# Reading a nanobody interface on PqqD

A binder at this site has to cover a chemically mixed surface. Greasy and aromatic side chains lie among charged ones, on strands and neighbouring helices. Burying the first kind is usually favourable, while burying a charge without a partner is costly. The target is coenzyme PQQ synthesis protein D (PqqD) from Magnetospirillum gryphiswaldense, and the binder is a nanobody.

Target sequence: MPTVTPHSIVDQATGPLAVEVSGEVVLMSLERGHYYGLDDIGSHIWSQVAQPVRVADLVARLAADYDGDPAVIESDVLDLLNRLLDHGLLELRTPPPAG

Starting nanobody: QVQLVESGGGLVQAGGSLRLSCAASGRTDSIIIMGWFRQAPGKERDIVAAIILSDDKTYYADSVKGRFTISRDNAKNTVYLQMNSLKPEDTAVYYCNALPYEYGNTLQEPSWGQGTQVTVSS

Folding the sequences together gives this model.
Amino acid sequence: MPTVTPHSIVDQATGPLAVEVSGEVVLMSLERGHYYGLDDIGSHIWSQVAQPVRVADLVARLAADYDGDPAVIESDVLDLLNRLLDHGLLELRTPPPAG
Amino acid sequence: QVQLVESGGGLVQAGGSLRLSCAASGRTDSIIIMGWFRQAPGKERDIVAAIILSDDKTYYADSVKGRFTISRDNAKNTVYLQMNSLKPEDTAVYYCNALPYEYGNTLQEPSWGQGTQVTVSS
């Protein structure tokens, strides 16, 4: 059962479409036949995974930007990213070969 | 907590037209997008069209652009799909869905209707 962890590298899946509704992102999964709404913070996270990023680095930046409890921020980010993965909106990248 | 009822499907000859309706009831005040999807036998469900209720922006799949039009009647919480120049490849079960907005940094999932069959004979 693949899951997103702080060590994961993730980016946006290439199939879904993103539209902005009142400043917030809505994702349309053509493959799954679903829409998914993201609030302001979720939309910001979505923008930060447009290119591959290590989740731990993303969490660290968000903790600095939003001045919140880092543990709560990490939990919320992992929850969101795992739901995006489950809905085919996110890709897990294979880590580089061990070396 | 949103219920969606599709209507307007049926059998039509190629080149013909149909108009699908999707009436929303229940907690409709939070709906931000409504859309139409379709599923042909043996295929996955595909988006057909969507409309953003705040500004009436629309999206269409490439396969239906210029032939299908999504619209809505805000007073009736109803969206329509006008389907013109129908082709046999448009044969599918057509589903309406609606995406509500909820506060919190959480991914939201749509409500779905039960579907209406559209069959286009050659």
């Amino acid at each position: 059962m693949p899951t997103v962890t702080p060590h994961s590298i993730v980016d946006q899946a290439t199939g879904p479409l993103a539209v902005e509704v009142s400043g917030e992102v809505v994702l349309m999964s053509l493959e799954r036949g679903h829409y998914y709404g993201l609030d302001d913070i979720g939309s910001h996270i979505w923008s930060q995974v447009a290119q591959p990023v290590r989740v731990a680095d993303l969490v660290a930046r968000l903790a600095a930007d939003y001045d919140g409890d880092p543990a709560v921020i990490e939990s919320d980010v992992l929850d969101l990213l795992n739901r995006l993965l489950d809905h085919g909106l996110l890709e897990l990248r294979t880590p580089p070969p061990a070396g | 907590q949103v219920q969606l009822v599709e209507s307007g499907g049926g059998l039509v000859q190629a080149g013909g037209s149909l108009r699908l309706s999707c009436a929303a009831s229940g907690r409709t005040d939070s709906i931000i997008i409504m859309g139409w999807f379709r599923q042909a036998p043996g295929k996955e469900r595909d988006i057909v069209a969507a409309i953003i209720l705040s500004d009436d922006k629309t999206y269409y799949a490439d396969s239906v652009k210029g032939r299908f039009t999504i619209s809505r009647d805000n007073a009736k919480n109803t969206v329509y799909l006008q389907m013109n120049s129908l082709k046999p490849e448009d044969t599918a079960v057509y589903y309406c869905n609606a995406l509500p907005y909820e506060y919190g940094n959480t991914l939201q999932e749509p409500s779905w209707g039960q579907g209406t069959q559209v069959t286009v004979s050659s």

Nothing here is measured: the structures are computed, and each binding change reflects how a structure prediction model rates that variant's interface. Numbering is sequential along each chain and follows no antibody scheme. Every substitution is in the binder, and each mutant is compared with the parent, the best design so far.

## 1. K57->R and N105->K

What happens when K57->R in CDR2 is paired with N105->K in CDR3?

The mutant ranks higher and becomes the parent. K57 has no stable partner, whereas R57 hydrogen-bonds to the backbone of the target's E20, an interaction that suits arginine's long reach and multiple donors. N105 grazes the target's D39 and R83, and K105 grazes only D39. The binder's Y101 loses its hydrogen bond to the target's E24. The new backbone bond may explain the gain, but neither substitution is tested alone.

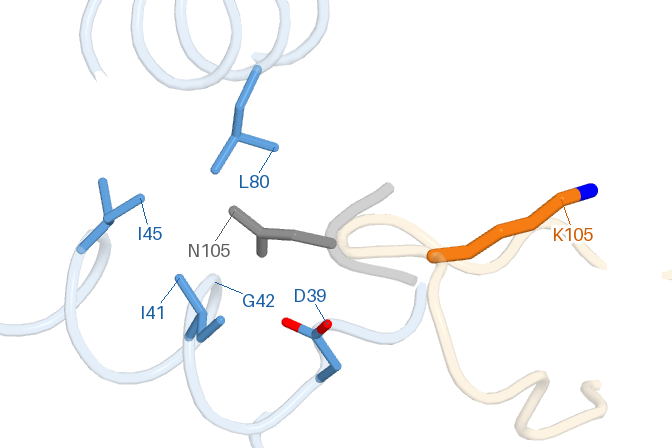
N105->K near the target's D39, I41 and L80, with the old side chain gray, the new one orange and target residues blue. In every panel, a dashed line is a polar contact in that particular model; the text goes by what most predictions agree on, which may be fewer bonds.

## 2. N97->W and T106->L

How does CDR3 respond to N97->W with T106->L?

Predicted affinity decreases sharply, and the model finds no reliable pose. In the parent, N97 hydrogen-bonds to the target's Y35 and rests against it, while T106 makes a backbone bond with the target's D39 and touches L80. Tryptophan may be too bulky for the spot beside Y35, though the two substitutions cannot be separated.

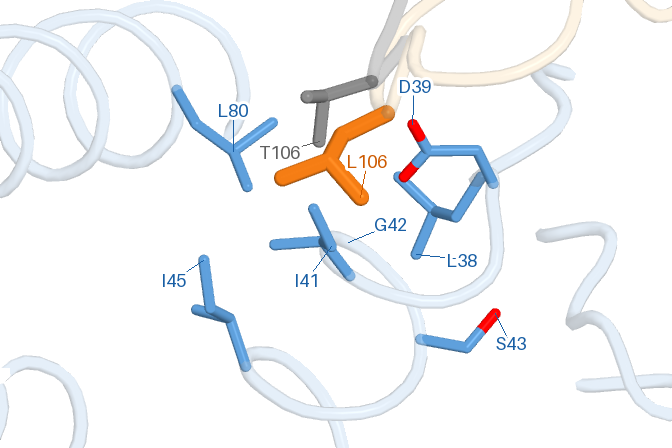
T106->L near the target's D39, I41 and L80, with the mutant overlaid on the parent's pose.

## 3. Y59->W and Q108->S

What comes of Y59->W in CDR2 together with Q108->S in CDR3?

The rank is essentially unchanged, so the parent stays. The ring at 59 trades the target's V19 for M28, another hydrophobic partner. S108 keeps glutamine's contact and backbone hydrogen bond with the target's G37, which suggests that the glutamine side chain adds little.

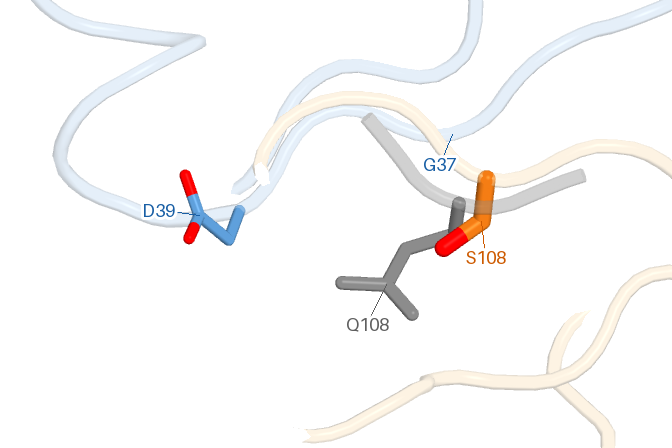
Q108->S beside the target's G37 and D39.

## 4. Q108->E

What does Q108->E do on its own?

This mutant is a poorer predicted binder, and its placement is uncertain. Glutamate has nearly the shape of the glutamine that lies against the target's G37, but it is negatively charged. Repulsion from the target's nearby D39 is a plausible cause.

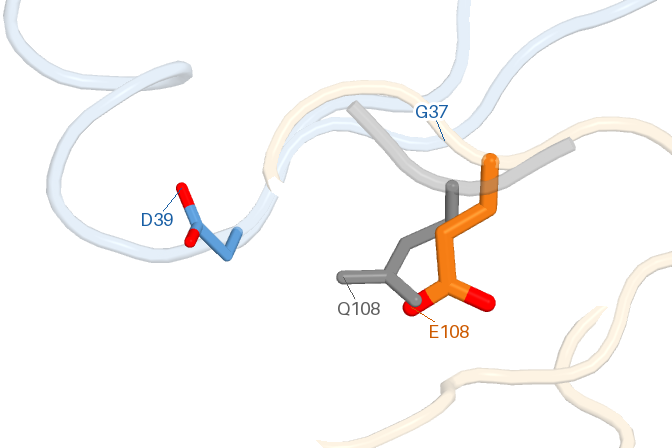
Q108->E beside the target's G37 and D39.

## 5. Q108->F

How does Q108->F fare at the same position?

Predicted affinity increases greatly, and F108 is carried forward. The backbone bond to the target's G37 remains, and the ring extends the contact to L38 and D39. Glycine has no side chain, so it probably leaves a flat patch that a ring can cover. Elsewhere, the binder's L107 gains contact with the target's L38, and its I32 with the target's V21.

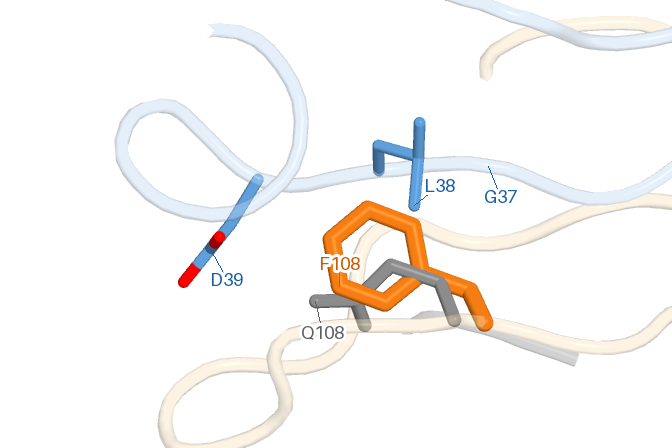
Q108->F beside the target's G37, L38 and D39.

## 6. T106->V and F108->P

What follows from combining T106->V with F108->P?

The mutant ranks far lower and has no dependable pose. In the parent, these positions make backbone hydrogen bonds with the target's D39 and G37, respectively. Valine resembles threonine in shape, but proline removes both the ring and the backbone NH, making it the likelier culprit.

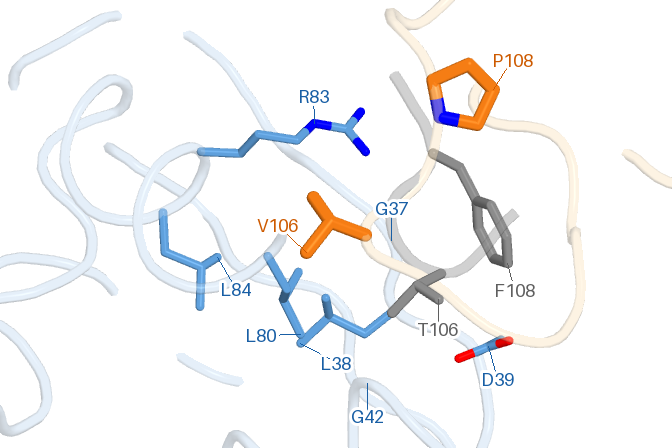
T106->V and F108->P near the target's G37, D39 and L80, with the mutant overlaid on the parent's pose.

## 7. Y101->T and K105->M

Where do Y101->T and K105->M, both in CDR3, leave the design?

Predicted affinity decreases. Y101 lies against the target's D39, whereas T101 touches and hydrogen-bonds to E24 instead. M105 brushes the target's D39 and R83, where K105 brushes only D39. Losing the ring contact, or a positive charge near an acid, may outweigh the new bond.

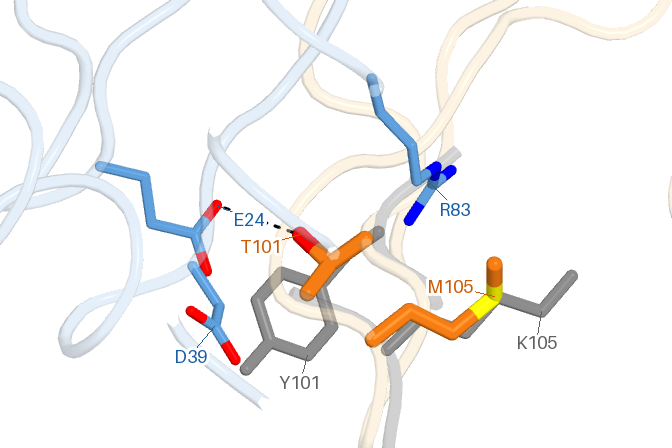
Y101->T and K105->M near the target's E24, D39 and R83.

## 8. L99->F and K105->R

What is the effect of L99->F with K105->R in CDR3?

The result is a much poorer predicted binder that the model cannot place with confidence. L99 nestles among the target's V26, Y35 and Y36, while K105 only skims D39. Arginine preserves the charge, so crowding by the rigid ring at 99 seems the more likely cause, though it is not isolated.

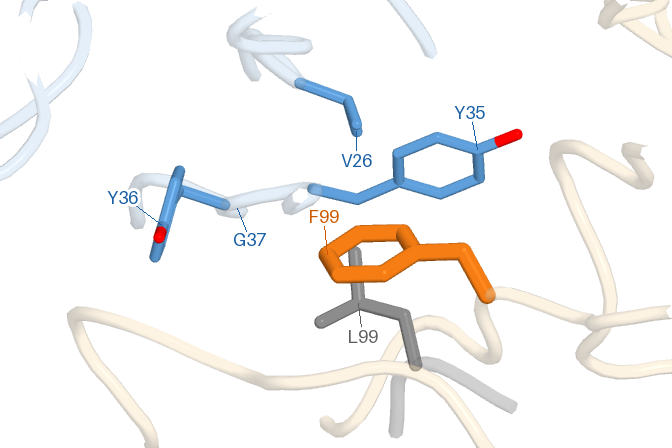
L99->F among the target's V26, Y35 and Y36.

## 9. D56->G

What does D56->G in CDR2 do?

Predicted affinity holds about level, and the parent is retained. Neither aspartate nor glycine makes lasting contact with the target, so this position appears to matter little to the interface.

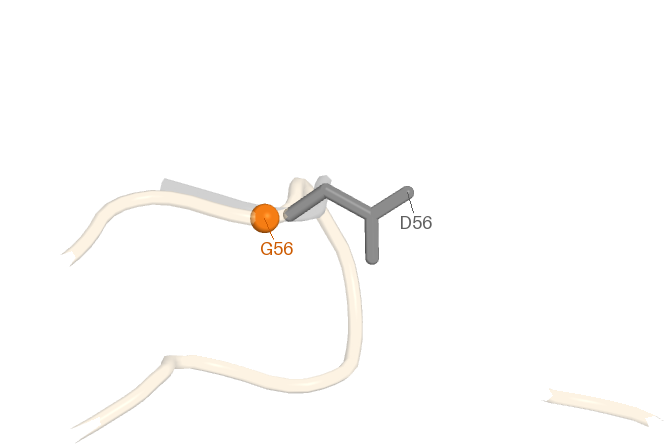
D56->G, with no target residue close enough to be drawn.

## 10. Y59->I and T106->V

How do Y59->I in CDR2 and T106->V in CDR3 perform together?

This mutant is a better predicted binder and becomes the parent. Y59 touches the target's V19 and M28, and I59 keeps M28. V106 retains threonine's backbone bond with the target's D39 and its contacts with D39 and L80, but swaps a hydroxyl for a methyl, which may suit that leucine.

The binder's I33 and L107 gain the target's V26 and L80, respectively, while a few contacts lapse, including the backbone bond from the binder's G35 to the target's Y35. Neither substitution can take sole credit, but valine's acceptability here points further to proline in mutant 6.

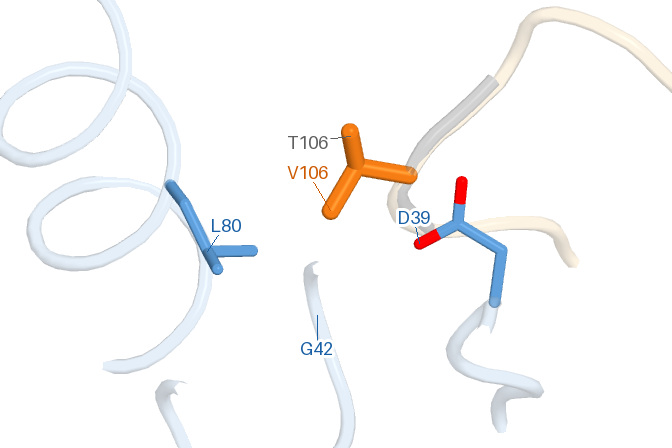
T106->V beside the target's D39, G42 and L80.

## 11. I59->V

What happens when I59->V shortens this side chain by one carbon?

Predicted affinity falls steeply. Valine still touches the target's M28, and the binder even gains contacts with the target's V21 and H34. A looser fit is possible, but the contacts do not explain so large a drop.

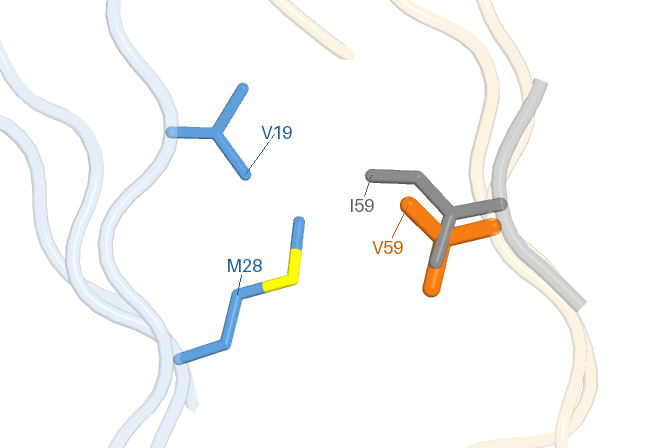
I59->V beside the target's V19 and M28.

## 12. F108->V

How does the interface respond to F108->V?

The mutant ranks much lower, with no trustworthy pose. Valine is hydrophobic but too short to cover the target's G37, L38 and D39 as the ring does. Since small, unbranched serine is tolerated in mutant 3, branching close to the backbone may add to the problem.

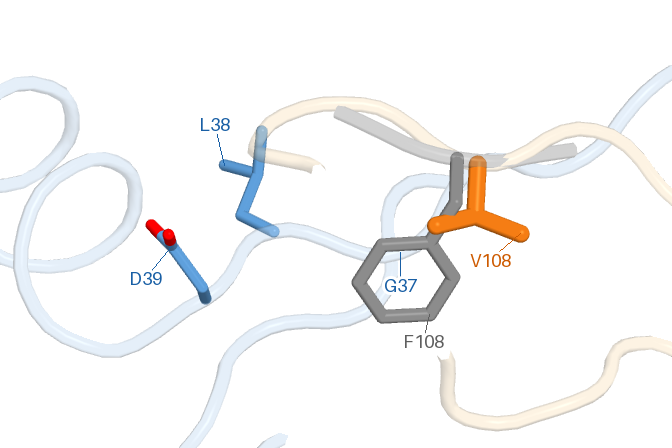
F108->V beside the target's G37, L38 and D39.

## 13. I52->M and R57->W

What do I52->M and R57->W do in CDR2?

They give a far poorer predicted binder. M52 keeps isoleucine's contact with the target's V21 and adds V26. W57 lies against the target's V19 and M28 but gives up arginine's hydrogen bond to the E20 backbone, and the binder's L107 loses the target's L80. The added hydrophobic contact apparently fails to compensate, though either substitution could be responsible.

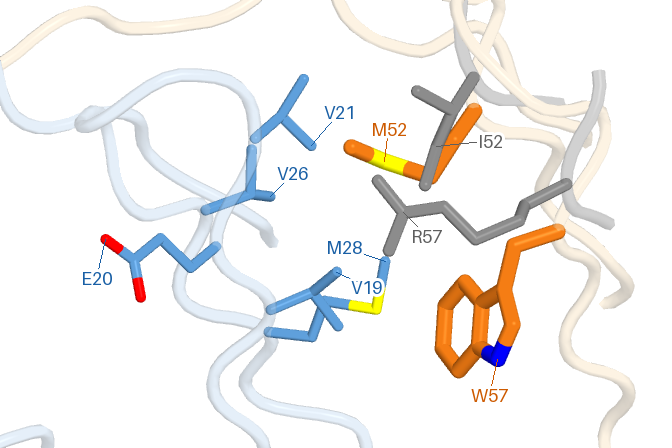
I52->M and R57->W near the target's V19, E20, V21, V26 and M28.

## 14. S54->L and F108->L

How does S54->L in CDR2 combine with F108->L in CDR3?

A large decrease in predicted affinity follows. S54 grazes the target's V21 and S22, while L54 has no consistent partner. L108 touches only the target's G37 and loses the backbone bond there. The binder's V106 also shifts its backbone bond from the target's D39 to L38. Leucine may hold the loop in place less well than a flat ring, although position 54 could contribute.

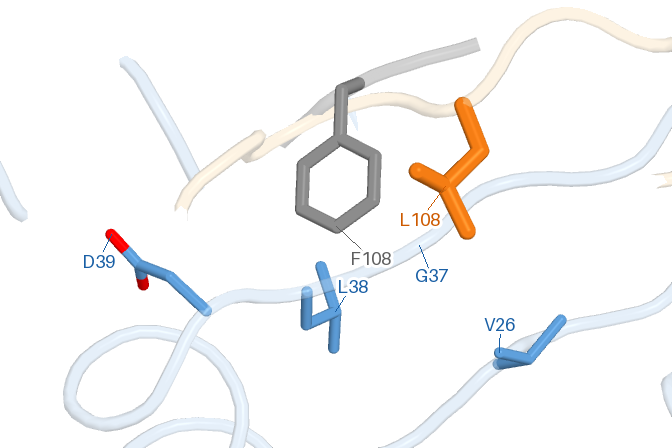
F108->L near the target's G37, L38 and D39.

## 15. P110->F

What is the result of P110->F in CDR3?

The mutant ranks far below the parent, and no convincing pose emerges. P110 sits against the target's H34 and Y35 while restricting the binder's backbone. Phenylalanine is larger and lifts that restriction, so crowding, a looser loop or both may be involved.

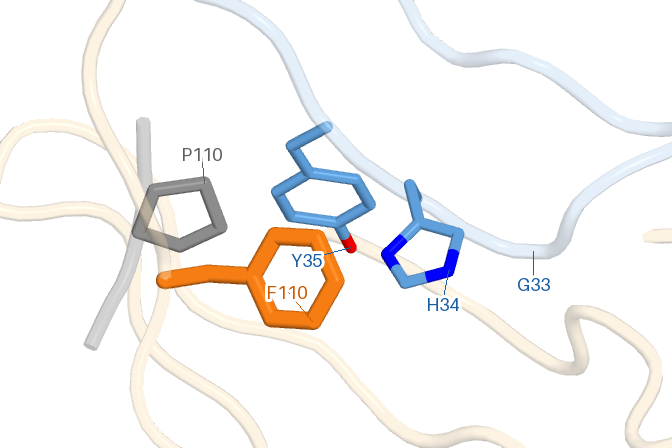
P110->F beside the target's G33, H34 and Y35.

## 16. V106->W

What does V106->W do in CDR3?

Predicted affinity increases, and the mutant becomes the parent. The backbone bond with the target's D39 survives. Where valine touches D39 and L80, the indole reaches I41, I45, D76, V77 and L80, apparently filling a mostly hydrophobic pocket between helices. The binder's Y101 also gains hydrogen bonds to the target's E24 and the D40 backbone. This room for bulk makes N97->W the stronger suspect in mutant 2.

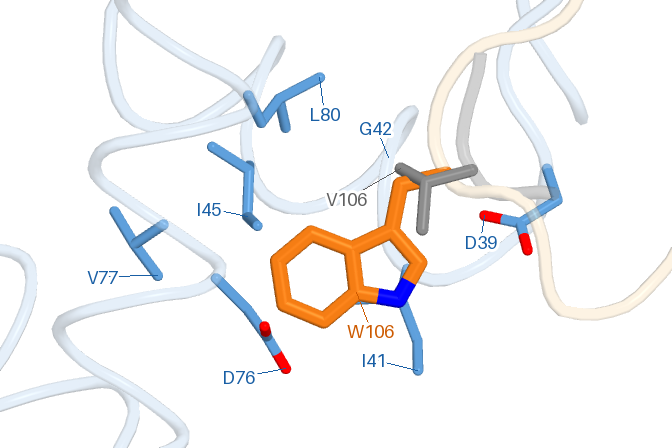
V106->W among the target's I41, I45, D76, V77 and L80.

## 17. F108->Y

How does adding a hydroxyl through F108->Y affect the design?

The two designs rank about equally, and F108 stays. Tyrosine keeps the backbone bond with the target's G37 and the contacts with G37, L38 and D39, although the binder's Y101 loses its bond to the target's D40 backbone. The shared ring seems to be what matters.

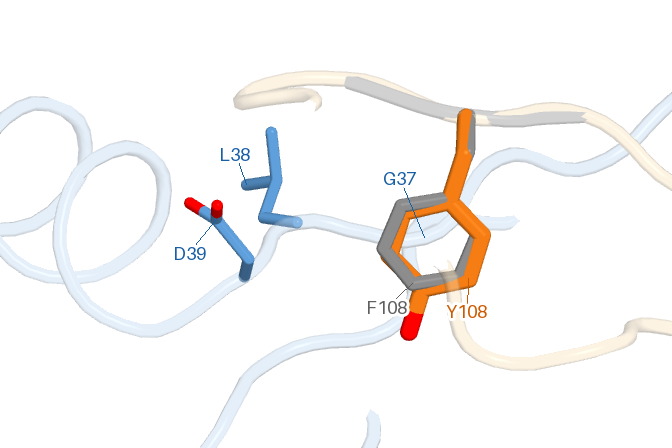
F108->Y beside the target's G37, L38 and D39.

## 18. R57->T and L107->R

What happens with R57->T in CDR2 and L107->R in CDR3?

Predicted affinity decreases markedly. T57 has no stable partner in place of the target's E20 backbone. L107 lies among the target's Y36, L38, L80 and R83, with a backbone bond to R83, whereas R107 touches H34 and Y36 and hydrogen-bonds to H34. The pose moves, and the binder loses contacts with the target's V21, V26 and M28. A positive charge probably suits this greasy spot beside R83 poorly, but both substitutions may play a part.

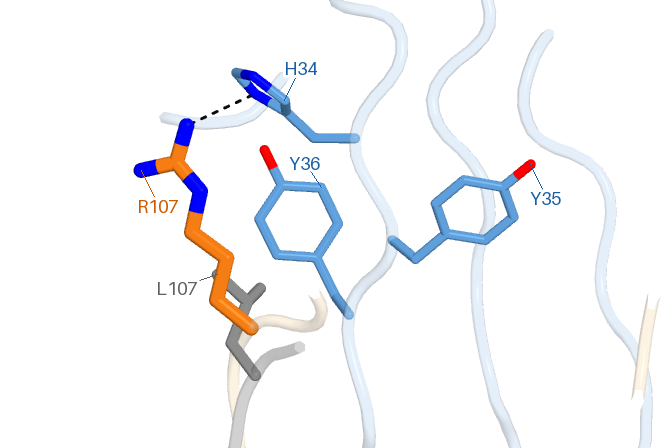
L107->R near the target's H34, Y35 and Y36, with the parent overlaid on the new pose.

## The resulting design

Mutant 16 is the best overall. It carries K57->R, Y59->I, N105->K, T106->W and Q108->F, ranks far higher than the starting nanobody, and has a confidently predicted interface.

Final nanobody: QVQLVESGGGLVQAGGSLRLSCAASGRTDSIIIMGWFRQAPGKERDIVAAIILSDDRTIYADSVKGRFTISRDNAKNTVYLQMNSLKPEDTAVYYCNALPYEYGKWLFEPSWGQGTQVTVSS

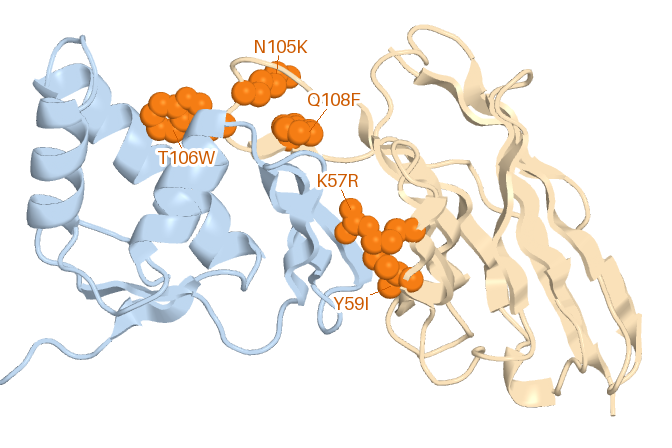
The whole final complex, with the target pale blue, the binder pale orange and side chains that differ from the start as orange spheres.

## What this target wants from a binder

The predictions favor a CDR3 that makes backbone hydrogen bonds with the target's G37 and D39 and carries well-fitted hydrophobic side chains. Single substitutions give the clearest support: phenylalanine or tyrosine at 108 to cover the target's G37 to D39, tryptophan at 106 for the helical pocket, and proline at 110 against H34 and Y35. At 59, isoleucine against the target's M28 is strongly preferred to valine.

Paired substitutions give less certain support for leucine at 107 beside the target's L38 and L80, asparagine at 97 and leucine at 99 against Y35, tyrosine at 101 near the acidic residues, and arginine at 57 to reach the E20 backbone.

The predictions disfavor glutamate or valine at 108 and phenylalanine at 110. They probably also disfavor proline or leucine at 108, bulky rings at 97 and 99, and a positive charge at 107. Added hydrophobic bulk appears to pay only where the target has room for it and the backbone hydrogen bonds survive.